Substitutions in a minibinder modelled against a sigma-24 subunit

A largely helical protein surface that mixes hydrocarbon side chains with charged ones poses a double problem for a binder. Nonpolar groups must be covered closely enough to exclude water, while any polar group buried along with them needs a partner to replace the water it loses. The site studied here was a surface of this kind, on an RNA polymerase sigma-24 subunit of the ECF subfamily from Micromonosporaceae, and the sequence used may represent only one domain of that protein.

Target sequence: MARAPFSAARFEDLYRGCSQDLLGYALRRVDRPQDAADVVAETFLVAWRRIDEIPDDRARPWLFRVARNVMANQQRADRRRADLAERLRLELSQQTVVQPDVPASLRAAFATLTDADREVLRLVAWEGLSAEDLAVTLDCSVNAARIRLHRARRRLADALRPATTTP

The starting minibinder, 71 residues long, had the sequence: SEPIKEAVKKLIKGGTDEDIIAQAEKIKGDPAEVAEFFYYLFEAMATADDDEMAAIRKIMSVAKRELFGNQ

Folding the sequences together gives this model.
Amino acid sequence: MARAPFSAARFEDLYRGCSQDLLGYALRRVDRPQDAADVVAETFLVAWRRIDEIPDDRARPWLFRVARNVMANQQRADRRRADLAERLRLELSQQTVVQPDVPASLRAAFATLTDADREVLRLVAWEGLSAEDLAVTLDCSVNAARIRLHRARRRLADALRPATTTP
Amino acid sequence: SEPIKEAVKKLIKGGTDEDIIAQAEKIKGDPAEVAEFFYYLFEAMATADDDEMAAIRKIMSVAKRELFGNQ
Repeated sequence: MARAPFSAARFEDLYRGCSQDLLGYALRRVDRPQDAADVVAETFLVAWRRIDEIPDDRARPWLFRVARNVMANQQRADRRRADLAERLRLELSQQTVVQPDVPASLRAAFATLTDADREVLRLVAWEGLSAEDLAVTLDCSVNAARIRLHRARRRLADALRPATTTP
Repeated sequence: SEPIKEAVKKLIKGGTDEDIIAQAEKIKGDPAEVAEFFYYLFEAMATADDDEMAAIRKIMSVAKRELFGNQ
């Protein structure tokens, strides 16, 4: 009751500051645009309930952490339905239009990486997270985030290396 | 292409936001050049030191916003 005016003002600041970033983040990771809107809406419902827990200096990566958790639930459910849809989509692959986050040559290299390595690289490169931000989003220590980033970067370097350059 | 690769290197060494926006405007109408620009940024990221990583993150953020809006 007594916190409603300050909590509401802080929530509005977070919404204005982060909603487009969260929408872009979700759009790059879900199959349907409506699902991205649902991810963002649920993320902000969580933020409203937990407004006092949001760190002032790391609010953006904290919101990405919530969005990741929201999508993990949706992604698992969507994966079961999507297995059948994916088989049908392969039969119709002539019309498959993927809105790429990255150029096609990078997509091939990214395909050789684990889901975890790809996500770390995207969070840093596309969402612009520092190692400290990454630690908040991934819910790990800064040192662990740095190790995961280093591993992901090394594996990307290997995947980008021409296959026949070594005599 | 070599011009795009060299432009990425120069931006990493000391590009301002204005430099990044200008480069994005140059490639905006050519999807192949846009693809090459991000390819070389990701390639550079694989071997970057801490200062270069910070520069690359800034370049990615500014160019992404200029080329795609807030996608």

All structures and outcomes described here were predicted by computation, and none was checked by experiment. Each design was made from, and compared with, the best one obtained up to that point, called the reference. The first reference was the starting minibinder, which could not be placed on the target with any certainty.

1. The first design carried Lys64Leu, which exchanged a charged side chain in the binder's fourth helix for a branched hydrocarbon. With the binder's position uncertain, Lys64 had no identifiable partner. The predicted effect was negative, and the substitution was dropped. The variant's placement was just as doubtful, so no particular contact could account for the loss.

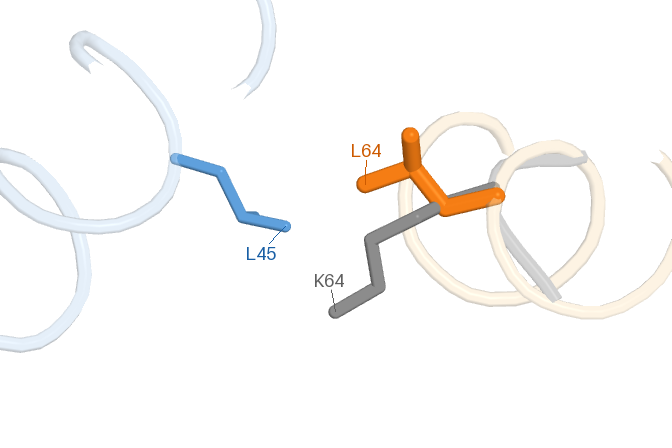
Lys64Leu near target Leu45, with the old binder laid onto the new pose; in the close-ups the old side chain is gray, the new one orange and the target's residues blue. These views use one predicted model apiece and draw its polar contacts as dashes; the text follows the consensus of the predictions, so the two can differ.

2. Arg57Phe put an aromatic ring in the same helix, in place of an arginine whose contacts were likewise unknown. Predicted affinity was lower than for the reference. An exposed ring generally helps only when it finds a complementary surface, and the model still offered no dependable arrangement in which to look for one.

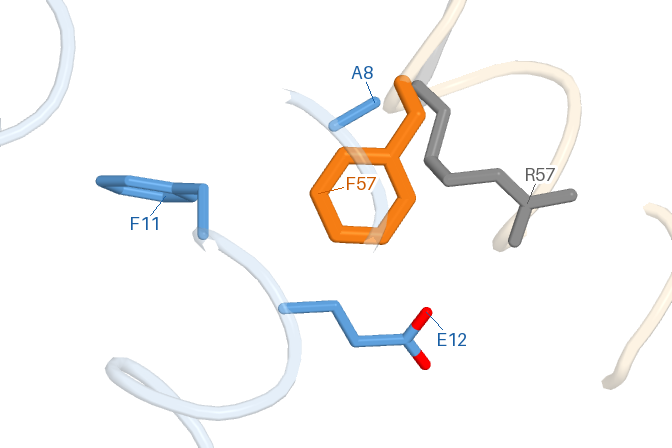
Arg57Phe with target Ala8, Phe11 and Glu12, the old binder laid onto the new pose.

3. Lys64Arg preserved the positive charge at binder position 64 but spread it over a flat guanidinium group. The lysine still had no assigned contact. This design was predicted to bind more weakly and was set aside. Arginine offers more hydrogen-bond donors than lysine, yet the complex remained undefined and the result had no structural explanation.

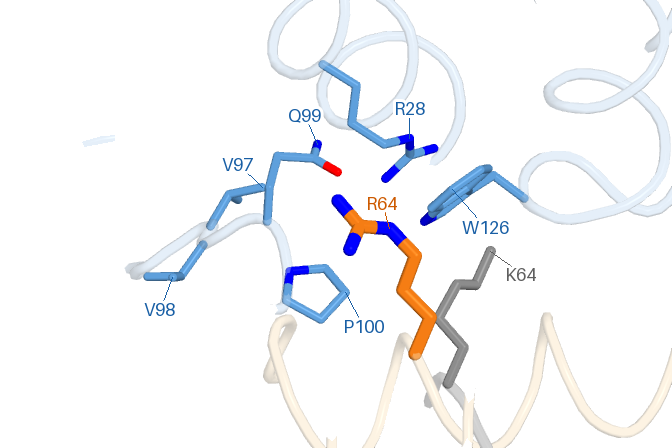
Lys64Arg with target Arg28, Val97, Val98, Gln99, Pro100 and Trp126.

4. Arg57Tyr replaced the binder's arginine, again without known partners, by a ring bearing a hydroxyl group. The modelled interaction got weaker. No trustworthy binding mode emerged, and all that could be concluded was that neither aromatic residue tried at this position had helped the starting sequence.

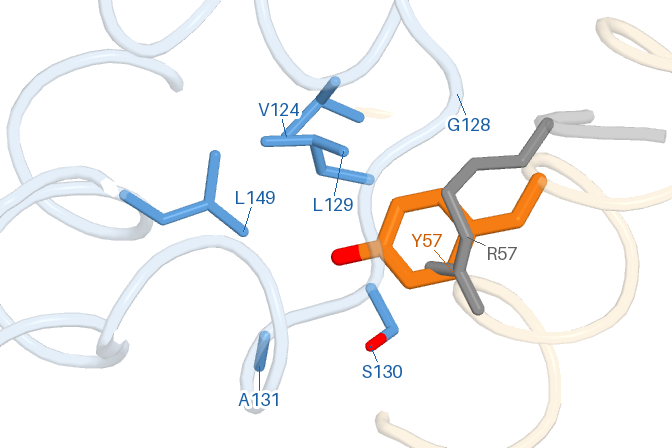
Arg57Tyr with target Val124, Gly128, Leu129, Ser130, Ala131 and Leu149.

5. Asn70Leu made the loop at the binder's C-terminus more hydrophobic. No contact could be attributed to the original asparagine. The design was inferior by the score, and Asn70 stayed. Chain ends are often mobile and may be poor places for an anchor, although the unresolved placement left that idea untested.

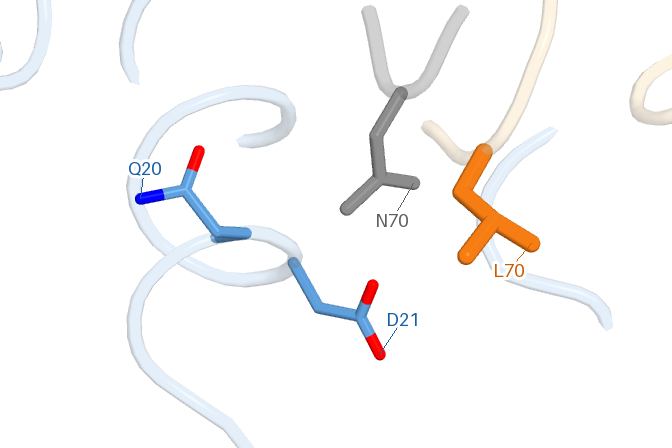
Asn70Leu with target Gln20 and Asp21.

6. Met60Trp introduced a bulky indole into the binder's fourth helix, where the flexible methionine had no established neighbours on the target. Predicted affinity was lower, so the starting sequence remained the reference. The added nonpolar area did not settle the binder onto a site, and there were no reliable contacts to interpret.

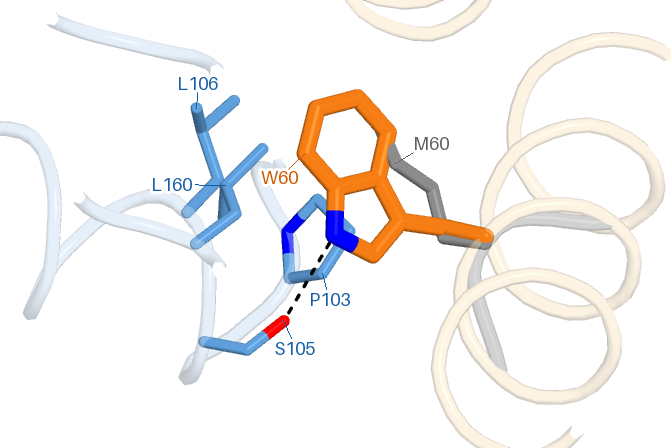
Met60Trp with target Pro103, Ser105, Leu106 and Leu160, the old binder laid onto the new pose.

7. Met45Phe placed a rigid ring in the binder's third helix, replacing another methionine whose partners could not be assigned. The predicted effect was strongly positive, and this design became the reference. The binder now took up a defined position, with Phe45 lying against target Leu121, Val124, Ala125, Leu149 and Arg153, and its backbone hydrogen-bonded to Arg153. The ring probably suited this mostly aliphatic patch because it presented a broad nonpolar face with little flexibility to lose on binding, and so could anchor the helix.

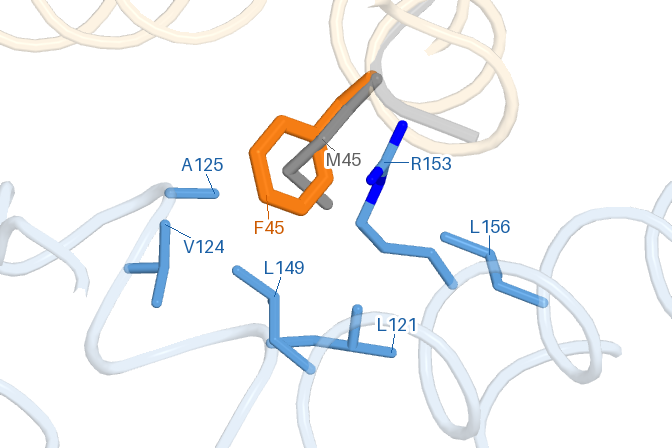
Met45Phe with target Leu121, Val124, Ala125, Leu149, Arg153 and Leu156.

8. Met60Phe was made on the Phe45 background, in which binder Met60 rested on target Ala125 and Trp126. The modelled interaction got stronger, and Phe60 was carried forward. It met the same residues as the methionine, which suggested a better fit to an existing patch, perhaps through contact between its ring and the target's indole. The earlier tryptophan at this position had been tried without Phe45, so the two results did not show which ring size the patch preferred.

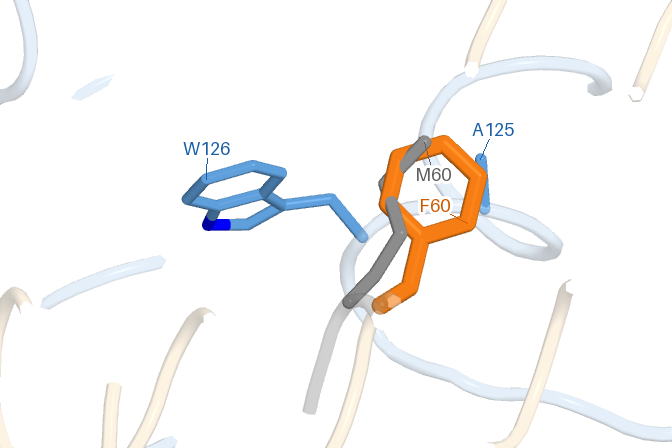
Met60Phe with target Ala125 and Trp126.

9. Phe68Leu reduced an aromatic side chain near the end of the binder's fourth helix to a smaller aliphatic one. Phe68 had been in contact with target Pro100 and Trp126. The variant was predicted to bind more weakly, and the phenylalanine was retained. Leu68 reached both of the same residues, and binder Phe42 even gained a contact with Trp126, so lost partners did not explain the decline. A flat ring may simply have matched the proline and indole surfaces better.

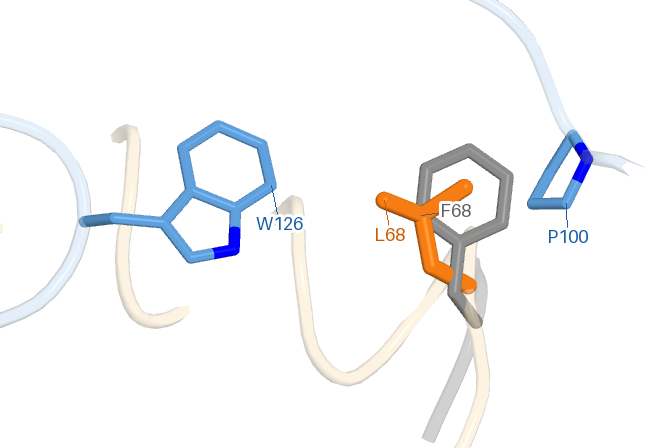
Phe68Leu with target Pro100 and Trp126, the old binder laid onto the new pose.

10. Phe42Leu applied the same exchange to the third helix, where binder Phe42 sat against target Leu106, Phe110 and Ala125. The predicted effect was negative, leaving the reference unchanged. Leu42 kept Leu106 and Phe110 but touched Leu156 instead of Ala125, while binder Tyr39 lost its contact with target Leu160. The smaller side chain probably filled this hydrophobic space less completely.

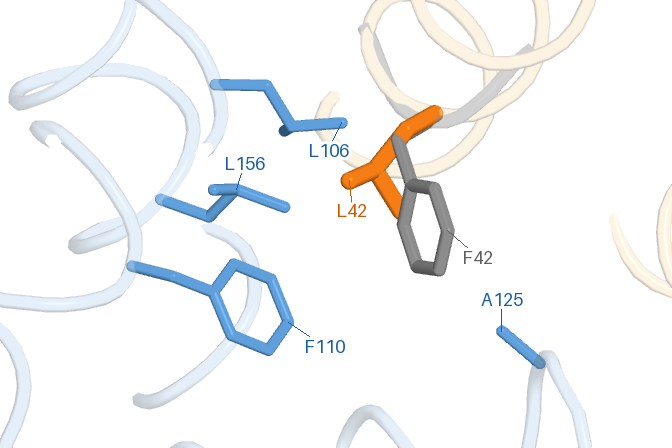
Phe42Leu with target Leu106, Phe110, Ala125 and Leu156.

11. Asn70His altered the binder's terminal loop, whose asparagine now grazed target Gln20 and Asp21. Predicted affinity was essentially unchanged, and the substitution was not adopted. His70 made only a glancing contact with Asp21, and a new contact between binder Ala35 and target Val102 brought no evident benefit. Position 70 appeared too peripheral for an exchange between polar residues to matter much.

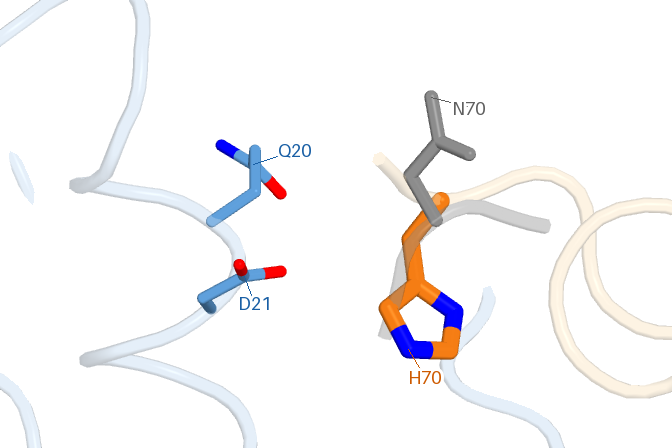
Asn70His with target Gln20 and Asp21.

12. Thr47Pro changed a residue at the end of the binder's third helix that had made only slight contact with target Arg153 and Ala157. The modelled interaction got much weaker, and the design was discarded. The binder could no longer be positioned reliably. Since the threonine had offered so little directly, the likelier cause lay in the backbone: proline lacks an amide hydrogen and restricts the chain, and may have distorted the turn just beyond Phe45.

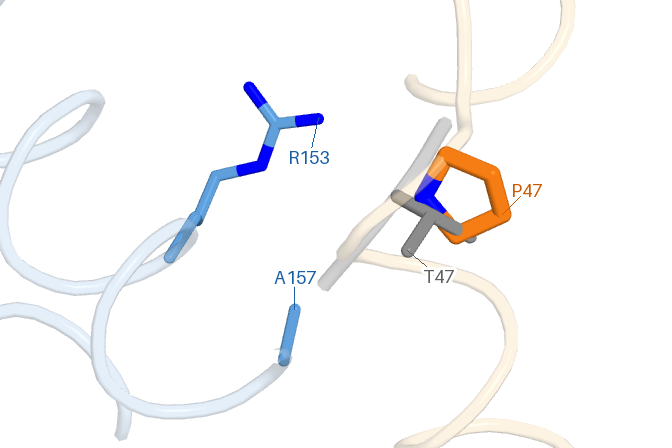
Thr47Pro with target Arg153 and Ala157, the variant laid onto the earlier design's pose.

13. Ala46Pro concerned the adjacent binder residue, whose methyl group fitted against target Leu156 and Ala157. Predicted affinity was far lower, and Ala46 was kept. Once again the defined binding mode disappeared. Proline could have both disrupted the helix and crowded a close approach to the target, and these possibilities could not be separated.

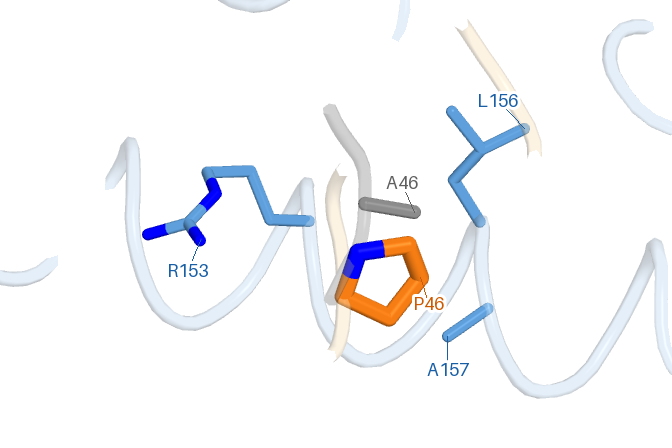
Ala46Pro with target Arg153, Leu156 and Ala157, the variant laid onto the earlier design's pose.

14. Lys64Ile put a branched nonpolar residue in place of a binder lysine that, in the current reference, lay along target Trp126 and donated a hydrogen bond to its backbone. This design was inferior by the score and went no further. Ile64 still touched Trp126 but could not form the hydrogen bond, and binder Phe45 lost contact with target Ala125. Lysine seemed useful here for combining a hydrocarbon stem with a polar tip. Leucine and arginine had also fared worse, though in a binder of uncertain placement, so charge alone was not shown to be sufficient.

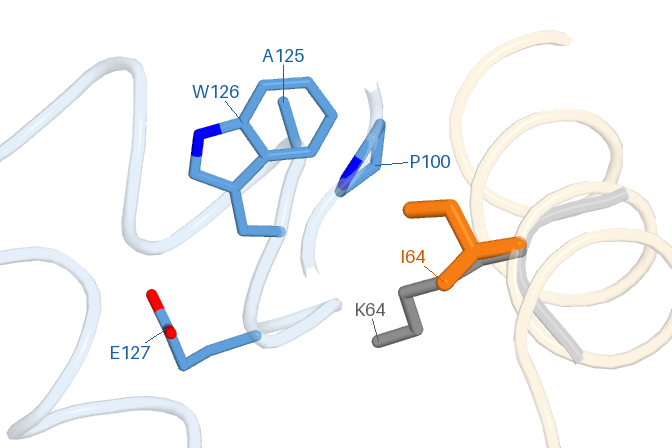
Lys64Ile with target Pro100, Ala125, Trp126 and Glu127.

15. Tyr39Gln exchanged a ring in the binder's third helix for a slimmer, flexible amide. Tyr39 had leaned on target Ser105 and Leu160. The variant was predicted to bind more tightly and became the new reference. Gln39 formed a hydrogen bond to Ser105 and laid its side chain against Leu106, giving up the Leu160 contact. Where a hydroxyl adjoined a hydrophobic surface, a residue able to satisfy both was apparently more useful than aromatic bulk.

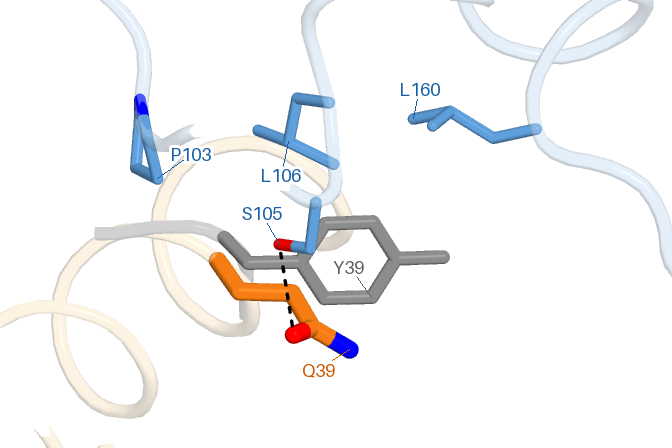
Tyr39Gln with target Pro103, Ser105, Leu106 and Leu160.

16. Phe42Trp, Glu43Val and Glu66Thr were introduced together. In the reference, binder Phe42 contacted target Leu106, Phe110, Ala125 and Trp126, Glu43 lay against Leu160, and Glu66 had no consistent partner. The combined predicted effect was positive, and all three were retained. Trp42 no longer met Trp126, but kept its other partners, extended to Val102, Pro103, Leu121, Arg122 and Leu156, and hydrogen-bonded to the backbone of Asp101. Val43 only brushed Leu160, and Thr66 remained without a lasting contact. Elsewhere, binder Asp50 gained a salt bridge with target Arg153, Phe68 shifted from Pro100 to Gln99, and Lys64 came near the like charge of target Arg60. Fuller occupation of the hydrophobic space by the indole was a plausible explanation, consistent with the leucine result, but no substitution was tested alone and none could be given the credit.

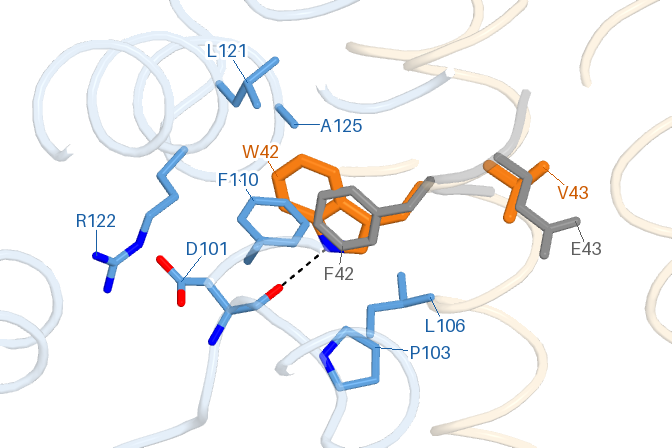
Phe42Trp and Glu43Val with target Asp101, Pro103, Leu106, Phe110, Leu121, Arg122 and Ala125.

Design 16 was the best overall, carrying Tyr39Gln, Phe42Trp, Glu43Val, Met45Phe, Met60Phe and Glu66Thr. Its predicted affinity was far higher than that of the starting minibinder, and its interface was modelled with confidence.

Final sequence: SEPIKEAVKKLIKGGTDEDIIAQAEKIKGDPAEVAEFFQYLWVAFATADDDEMAAIRKIFSVAKRTLFGNQ

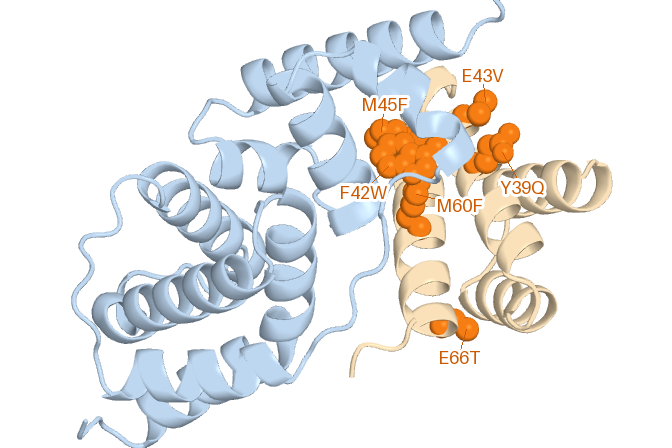
The whole final complex, with the target pale blue, the binder pale orange and the side chains that differ from the start shown as orange spheres.

The predictions favored a binder whose third helix set aromatic side chains into the target's hydrophobic surface. The clearest preference was for phenylalanine at position 45, against target Leu121, Val124 and Ala125 and beside Arg153. Position 42 favored a large ring near target Leu106 and Phe110, with tryptophan supported only as part of a combined change. Target Trp126 formed a second focus, surrounded by binder Phe38, Phe60, Lys64 and Phe68; phenylalanine was preferred to methionine at 60 and to leucine at 68.

Around this core, the models favored side chains that paired nonpolar contact with a hydrogen bond, namely Gln39 with target Ser105 and Lys64 with the Trp126 backbone. Target Arg153 was engaged by the backbones of binder Phe45 and Ala48, the carboxylate of Asp50 and the side chain of Met53, while Arg57 covered target Val124 and Ser130, although the separate worth of these contacts was not established. The changes the predictions most disfavored were prolines at 46 and 47, where the helix approached target Arg153 and Ala157. They also argued against shrinking the rings at 42 and 68 to leucine or making position 64 purely nonpolar, and showed no gain from either substitution at position 70.